User: How can a nanobody grip a site that mixes greasy side chains, exposed backbone and charged loops? The target is a DUF302 domain-containing protein from Catenuloplanes, possibly just one domain of it.

Target: MSATARHLAFALQALGETTNDVAEFLTAGGWTGLRSDGRACPIAIYLSSVVPNISDVYVTPYELVVVTADGEEIDTVLPVGPSDFVSAFDDGAYDDLAAVITDEFGEVTDDLER

Starting nanobody: EVQLVESGGGTVQPGGSLRLSCEVSGTTSRILEMGWDRQAPGKQRELVATIYFGTYKKYADSVKGRFAISRDKDKNTVYLEMNNLKPEDTAVYYCDVLTYGPVLGTFTRSWGQGTQVTVSS

Predicted complex (target, then binder):
């Protein structure tokens, strides 16, 4: 197992076992993210921030894909707690973890379809 | 300040091909996605293609099967290969990028100045 894969497993375990545990952990660290966006959800932002050498990350309730700076691709599944969190967050829960997209002037932009 | 520089536009006959390039520079923020929008005269800007990772791409229905988006991570560059071009593809094409940070929780989308694509006989 690569060092990145070990760090990823540790970071996932740290999120906790229940949806609320995961949300509390993310809130305490300030890991806000975008709804319905697997590259920018709170868990994606957290993992890409705390696990070294990640160049790309994609998160759904069912799949976690990480690409390292060295080109290693890690394709795995989320633990139950984080998986349930992603589902709940994308359904509208945990509004204090939701961020918005702005333009370079600080104005909120509405990306209707991406 | 982020800079997006598009190139590769021009005039081609129907059925022709063009390859657009966009280089992103001037930012220390993480790039989360890159893409292309276009705007024809008298019309609203529309999404053409977006790339999230090398495996996740999205296209407008009108360009599926004809256009291909790709990126070069080493150069922060995104490409749009446009094949079998039609007069309806005539527009200014804008590169866009979504970045995160450096301030925690900050998501920003930026657009380039655009490059003209004209499809006419």
């Amino acid at each position: 197992m690569s060092a990145t894969a070990r760090h990823l497993a540790f970071a996932l375990q740290a999120l906790g076992e229940t949806t609320n545990d995961v949300a509390e952990f993310l809130t305490a660290g300030g890991w806000t993210g975008l709804r319905s966006d697997g590259r920018a959800c709170p868990i994606a932002i957290y993992l890409s921030s705390v696990v070294p050498n990640i160049s790309d990350v994609y998160v759904t309730p069912y799949e976690l894909v990480v690409v390292t700076a060295d080109g290693e691709e890690i394709d795995t599944v989320l633990p139950v707690g984080p998986s349930d969190f992603v589902s709940a967050f994308d359904d509208g829960a945990y509004d204090d973890l939701a961020a918005v997209i702005t333009d370079e002037f600080g104005e909120v932009t509405d990306d209707l379809e991406r | 300040e982020v800079q997006l520089v598009e190139s590769g536009g021009g005039t081609v006959q129907p059925g022709g091909s063009l390859r657009l390039s966009c280089e992103v520079s001037g930012t220390t923020s993480r790039i989360l996605e890159m893409g292309w929008d276009r705007q024809a005269p008298g019309k609203q800007r529309e999404l053409v293609a977006t790339i999230y990772f090398g495996t996740y791409k999205k296209y407008a229905d009108s360009v599926k099967g004809r256009f291909a988006i790709s990126r070069d991570k080493d150069k922060n560059t995104v490409y749009l290969e446009m094949n079998n071009l039609k007069p309806e593809d005539t527009a200014v094409y804008y590169c866009d990028v979504l970045t995160y940070g450096p301030v925690l929780g900050t998501f920003t989308r930026s657009w380039g100045q655009g490059t003209q694509v004209t499809v006419s006989s």

Reply: It must cover nonpolar surface while finding partners for the polar groups it buries. All structures and effects on binding here are model predictions, untested by experiment. Numbering is sequential along each chain, not an antibody scheme. Replacements are always in the binder, and each trial is compared with the parent sequence, the best design so far.

User: The first trial puts proline in place of Arg30, methionine in place of Leu32 and glycine in place of Thr108. The originals touch target Ser48 and Ser49, Arg39, and Asp103, respectively. This would impair predicted recognition. True?

Reply: True, severely. No reliable pose emerges. Proline cannot reproduce arginine's hydrogen bonds to the serines, but any of the three could be responsible.

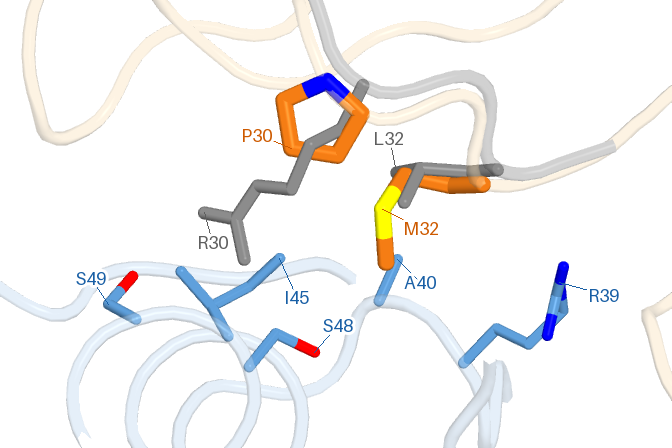
Methionine in place of Leu32 and proline in place of Arg30 near target Arg39 and Ser48, with old side chains gray, new ones orange and the target blue. These views use one predicted model apiece and draw its polar contacts as dashes; the text counts only contacts that most of the models share.

User: Next come lysine in place of Arg30, tyrosine in place of Leu32, phenylalanine in place of Leu98 and leucine in place of Phe107. Leu98 touches target Ile101, while Phe107 in CDR3 nestles among target Gly33, Leu34, Ala40, Ile45, Ala99 and Ile101. Beneficial, detrimental or neutral?

Reply: Highly detrimental, the model predicts, again without a trustworthy pose. Leucine may underfill that hydrophobic pocket.

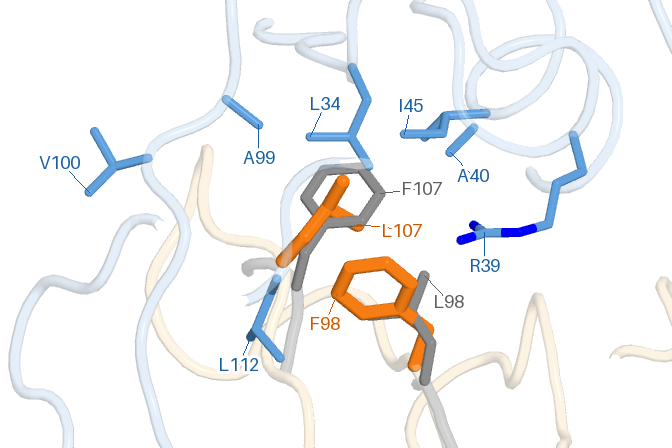
Leucine in place of Phe107 and phenylalanine in place of Leu98, near target Leu34 and Ile45.

User: Take aspartate in place of Tyr56, arginine in place of Pro102 and glutamine in place of Gly105. Tyr56 rests on target Tyr58, Pro102 has no lasting contact, and Gly105 grazes target Thr32 and Ala99. A weaker or stronger partner?

Reply: Stronger, the prediction suggests, so this becomes the parent sequence. Arg102 hydrogen-bonds to the backbone of target Ser49, and Gln105 to that of target Gly29 and Gly30. These long polar side chains reach otherwise unused backbone, probably outweighing the contacts lost at binder positions 56 and 104.

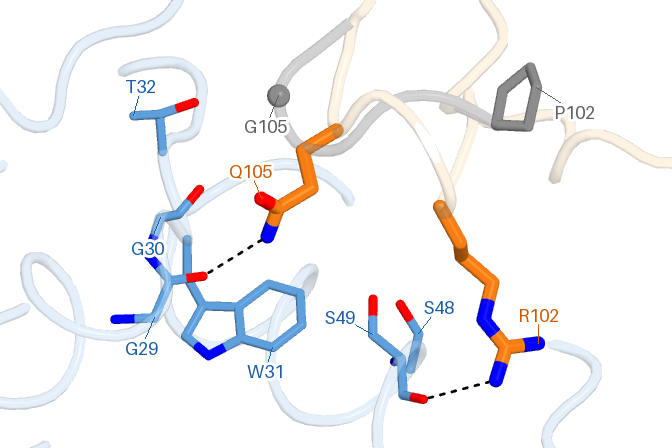
Glutamine in place of Gly105 and arginine in place of Pro102, near target Gly29, Gly30 and Ser49.

User: In CDR1, consider isoleucine in place of Ser29, tyrosine in place of Arg30 and arginine in place of Glu33. Ser29 has no stable contact, Arg30 bonds to target Ser48, and Glu33 sits near target Asp37. Is less affinity retained?

Reply: No, it is predicted to hold more, and all three carry forward. Tyr30 lies against target Ser48 and Asp56 and hydrogen-bonds to the backbone of target Val57. Arg33 forms a salt bridge with target Asp111, so the charge reversal plausibly trades repulsion for attraction. Ile29 stays uninvolved.

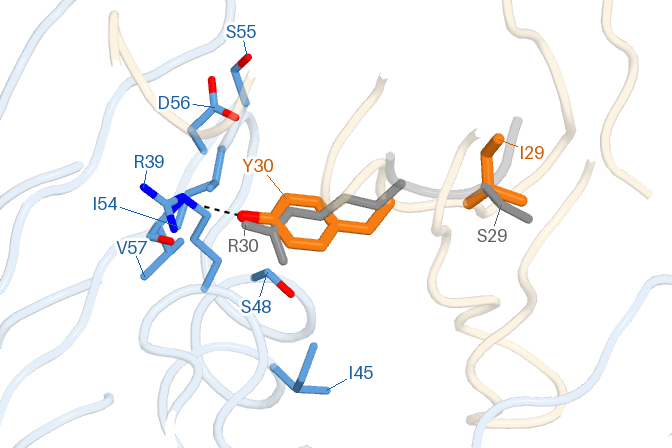
Tyrosine in place of Arg30 and isoleucine in place of Ser29, near target Ser48 and Val57.

User: Now alanine in place of Tyr52, glycine in place of Phe53, arginine in place of Thr106 and isoleucine in place of Thr108. Both CDR2 rings touch target Arg39, with Phe53 also covering target Asp56, Tyr58, Val65 and Val67. Thr106 is free, and Thr108 meets target Asp103. Recognition would suffer. True?

Reply: Not true; predicted recognition improves, giving a new parent sequence. Ala52 still meets target Arg39, Gly53 makes only glancing contact, Arg106 stays free, and Ile108 reaches target Glu104. Binder Arg33 gains target Asp37 and Glu113, and binder Thr50 gains target Leu112. Removing the rings may let the acidic loop settle closer.

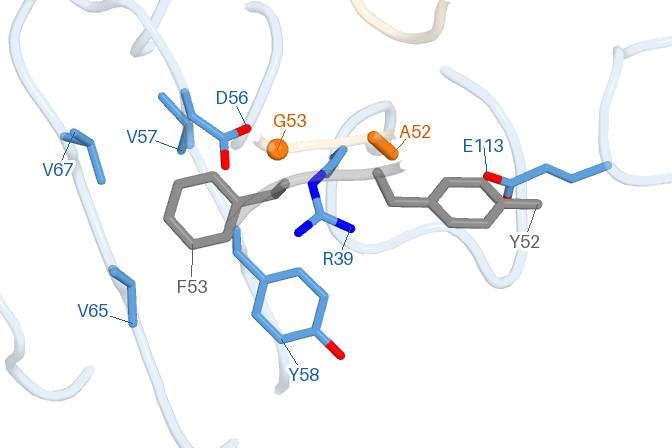
Glycine in place of Phe53 and alanine in place of Tyr52, near target Arg39 and Tyr58.

User: Which label suits phenylalanine in place of Ile29, arginine in place of Tyr30, aspartate in place of Gly54 and lysine in place of Gln105? Only Tyr30 and Gln105 engage the target, both through backbone hydrogen bonds.

Reply: Detrimental, by prediction. Arg30 loses the bond to target Val57, Lys105 keeps only the one to target Gly29, and binder Leu32 leaves target Arg39 and Ala40. Those losses probably matter, since Phe29 and Asp54 add no contacts.

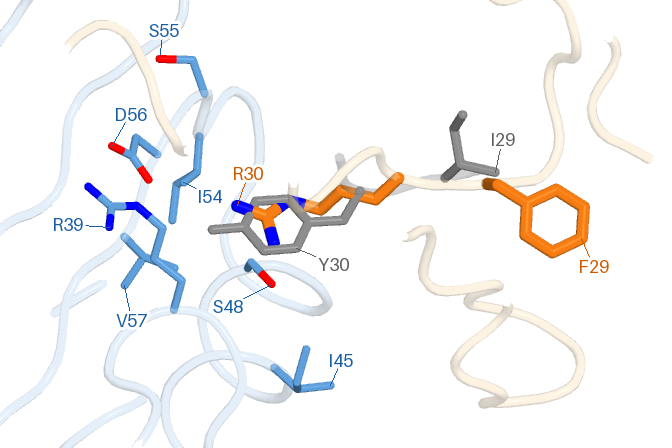
Arginine in place of Tyr30 and phenylalanine in place of Ile29, near target Ser48 and Val57.

User: Try leucine in place of Tyr30, valine in place of Asp96, phenylalanine in place of Leu98 and lysine in place of Arg109. Asp96 touches target Leu112, and Arg109 lies along target Thr109, Asp110 and Leu112. Weaker or stronger?

Reply: Much weaker in the model. Leu30 cannot hydrogen-bond to target Val57, and Val96 loses contact. Lys109 pairs with target Asp111 but gives up arginine's packing and its bond to the target Asp110 backbone. Phe98's added contact with target Leu34 evidently fails to compensate.

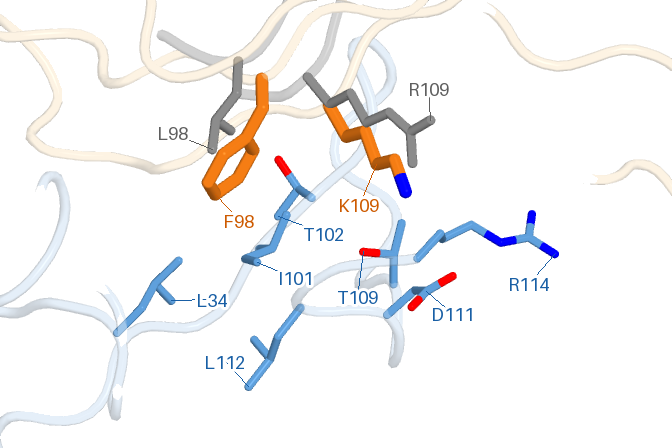
Lysine in place of Arg109 and phenylalanine in place of Leu98, near target Leu34 and Asp111.

User: What about tyrosine in place of Leu98, threonine in place of Tyr100 and tyrosine in place of Phe107? Tyr100 covers target Ile45, beside the pocket contacts of the other two. Less affinity than the parent sequence?

Reply: Yes, far less is expected, and no dependable pose appears. Added hydroxyls may suit this greasy patch poorly, and threonine offers less cover.

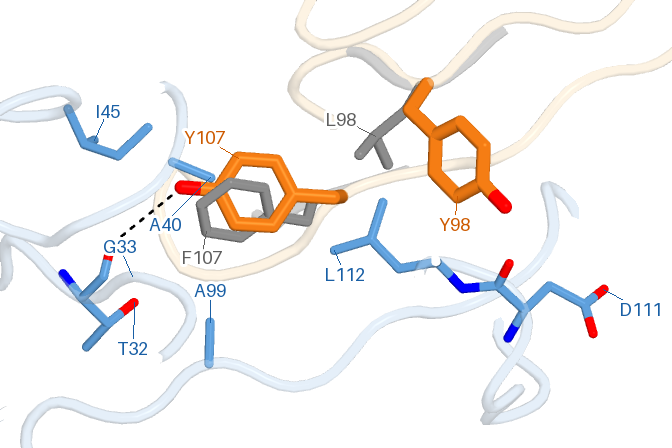
Tyrosine in place of Phe107 and of Leu98, near target Ala40, Ile45 and Ala99.

User: Consider lysine in place of Arg33, alanine in place of Gly35, leucine in place of Phe107 and valine in place of Ser110. Arg33 bridges target Asp37, Asp111 and Glu113, Gly35 brushes target Leu112, Phe107 fills the pocket, and Ser110 hydrogen-bonds to target Glu104. Recognition would decline. True?

Reply: True, the predicted decline is steep. Lys33 bridges only target Asp37, Leu107 retains only target Leu34 from the pocket, Val110 loses the hydrogen bond, and Ala35 grazes target Arg114. Matching charge or greasiness seems insufficient without matching shape.

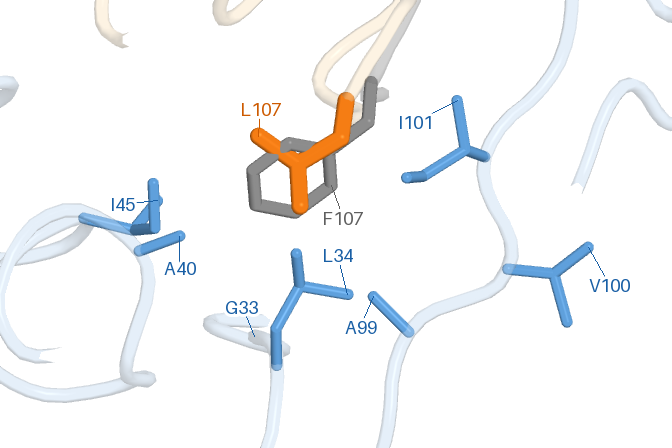
Leucine in place of Phe107, among target Leu34, Ala40, Ile45 and Ile101.

User: How would you label leucine in place of Ala52, serine in place of Gly53, glycine in place of Tyr100 and glutamine in place of Arg109? The originals border target Arg39, Asp56, Ile45 and Asp110, respectively.

Reply: Computed to be detrimental. The pose shifts. Leu52 adds target Leu112 and Ser53 bonds to target Asp56, but Gly100 abandons target Ile45, and Gln109 moves to target Asp103. The new contacts apparently cannot repay those losses.

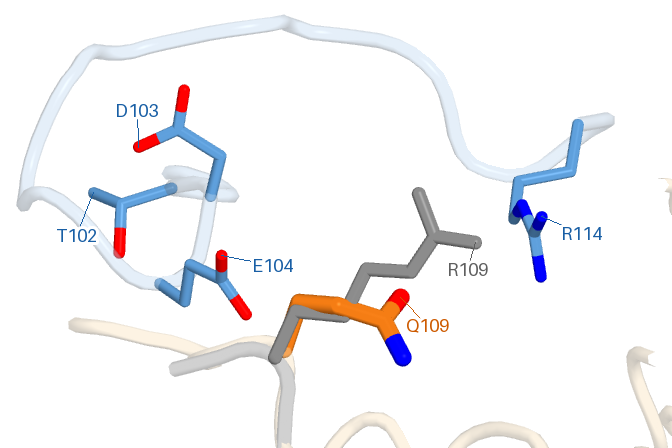
Glutamine in place of Arg109 near target Thr102 and Asp103, with the old binder overlaid on the new pose.

User: From the same parent sequence, take phenylalanine in place of Ala52, lysine in place of Gly53 and glycine in place of Tyr100. Stronger or weaker?

Reply: Far weaker, the model suggests. Phe52 meets target Arg39 and Lys53 meets target Ser55 and Asp56, while Gly100 loses contact. The pose moves, taking binder Arg33 from target Asp37 toward the like-charged target Arg114. Bulk in CDR2 may contribute.

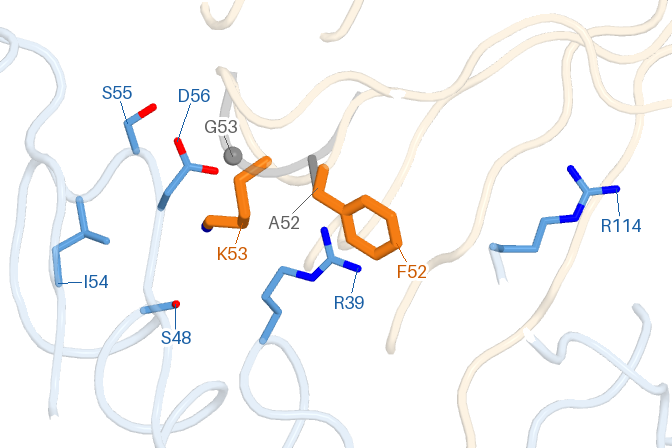
Lysine in place of Gly53 and phenylalanine in place of Ala52 near target Arg39 and Asp56, with the old binder superimposed on the new pose.

User: Now isoleucine in place of Leu32, arginine in place of Met34 and glycine in place of Tyr100. Leu32 contacts target Arg39 and Ala40, and Met34 skims target Leu112. Is less affinity retained?

Reply: Yes, much less is predicted. Ile32 and Arg34 preserve those contacts, but Gly100 loses target Ile45, and binder Arg102 and Gln105 lose contacts too. The Tyr100 ring may brace CDR3.

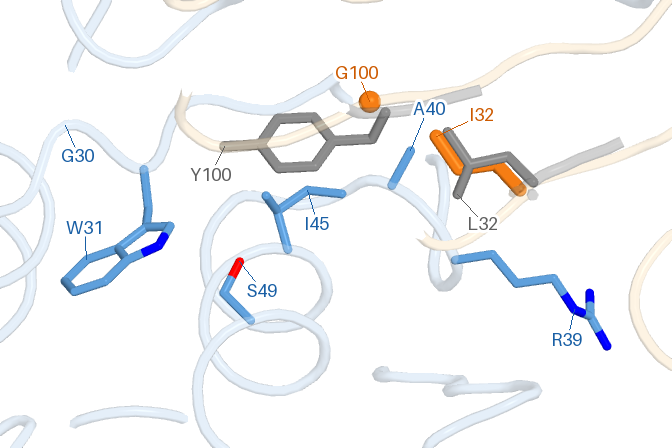
Isoleucine in place of Leu32 and glycine in place of Tyr100, near target Arg39 and Ile45.

User: Suppose glutamate in place of Leu32, isoleucine in place of Thr50 and isoleucine in place of Leu98. The originals touch target Arg39 and Ala40, Leu112, and Ile101, respectively. Recognition would be impaired. True?

Reply: True, greatly so in the prediction. Glu32 lands beside target Asp37, Leu34 and Ala40, likely an unfavorable home for an acid. Ile50 switches to target Arg114, while Ile98 keeps its partner.

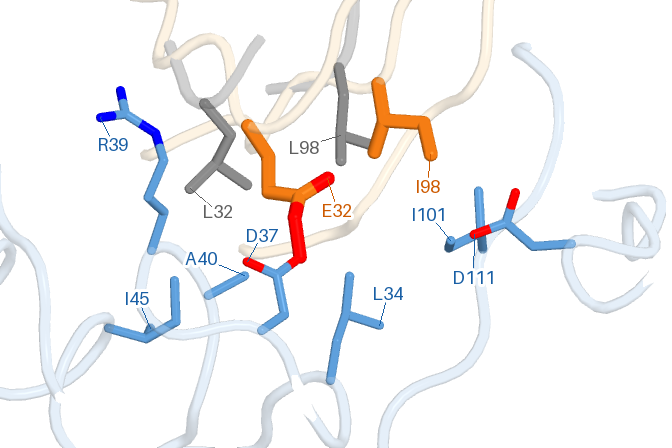
Glutamate in place of Leu32 and isoleucine in place of Leu98, near target Asp37 and Ile101.

User: Choose a label for serine in place of Arg33, asparagine in place of Gly53 and methionine in place of Tyr100. The originals face the target's acidic cluster, Arg39 and Ile45, respectively.

Reply: Strongly detrimental, as modelled, with a shifted pose. Asn53 touches target Arg39 and Met100 keeps target Ile45. Ser33 loses every salt bridge, making it the likeliest cause.

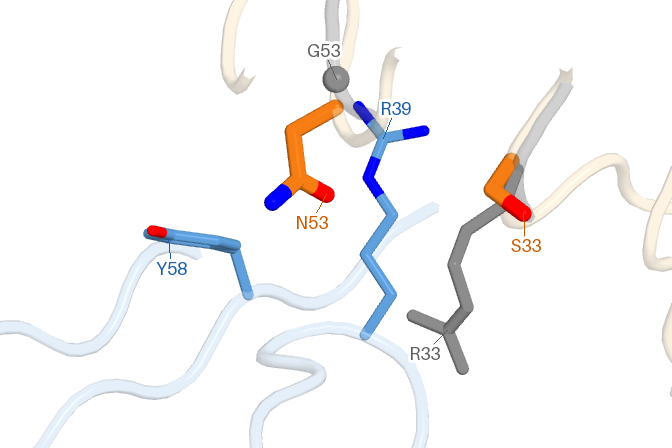
Serine in place of Arg33 and asparagine in place of Gly53 near target Arg39 and Tyr58, with the old binder laid over the new pose.

User: Take valine in place of Thr55, phenylalanine in place of Tyr100 and valine in place of Arg106. Of these, only Tyr100 holds the target, at Ile45. Weaker or stronger?

Reply: Weaker, by prediction. Phe100 keeps that contact, Val55 grazes target Arg39, and Val106 stays free. Binder Arg102 and Gln105 lose contacts, but the replaced residues' own contacts do not explain why.

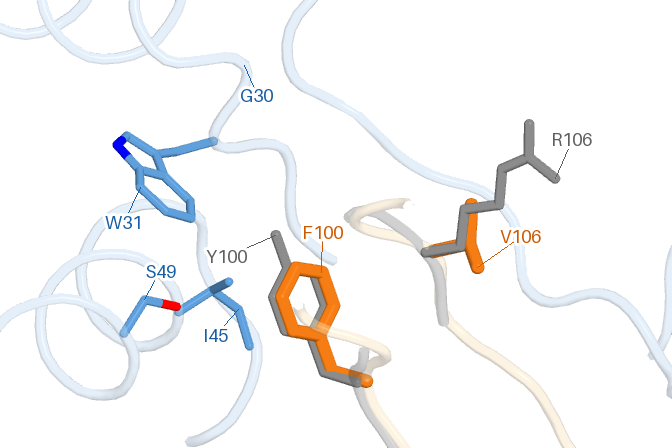
Phenylalanine in place of Tyr100 and valine in place of Arg106, near target Gly30 and Ile45.

User: Consider phenylalanine in place of Leu32, leucine in place of Phe107 and glycine in place of Arg109. Leu32 rests on target Arg39 and Ala40, and the others pair backbone to backbone with target Thr102. Is less affinity retained?

Reply: Yes, far less is expected, with no credible pose. Shrinking both CDR3 side chains may undermine their packing and the backbone pairing together.

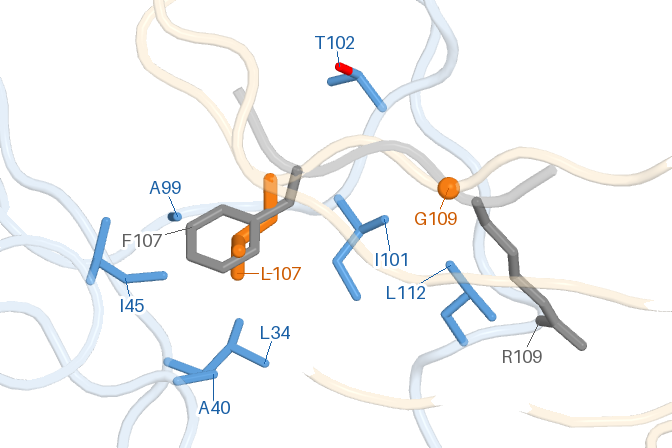
Leucine in place of Phe107 and glycine in place of Arg109, near target Ile45, Thr102 and Leu112.

User: Which design comes out best?

Reply: The one combining the third, fourth and fifth trials. It is predicted to bind far better than the start, with a confidently modelled interface.

Best design: EVQLVESGGGTVQPGGSLRLSCEVSGTTIYILRMGWDRQAPGKQRELVATIAGGTDKKYADSVKGRFAISRDKDKNTVYLEMNNLKPEDTAVYYCDVLTYGRVLQRFIRSWGQGTQVTVSS

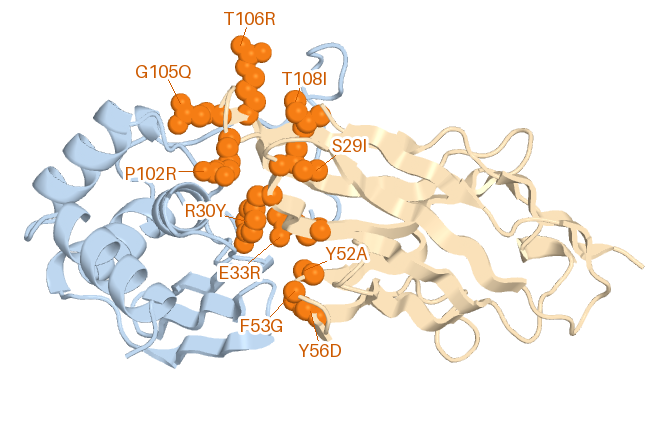
The whole complex, with the target pale blue, the binder pale orange and side chains that differ from the start as orange spheres.

User: What does this target want from a binder?

Reply: The predictions favor a hydrophobic CDR3 core, with Phe107 in the pocket, Leu98 on target Ile101 and Tyr100 over target Ile45. Around it, they favor binder Tyr30, Gln105 and Arg109 hydrogen-bonding to target backbone, Arg102 reaching target Ser49, and Arg33 facing target Asp37, Asp111 and Glu113. Binder position 32 suits leucine, and 52 and 53 suit small residues.

They disfavor shrinking the binder's Phe107 or Tyr100, adding hydroxyls at the pocket, placing acids at 32 or 33, and putting lysine in place of Arg33 or Arg109. Since every trial combines replacements, each individual preference remains an inference.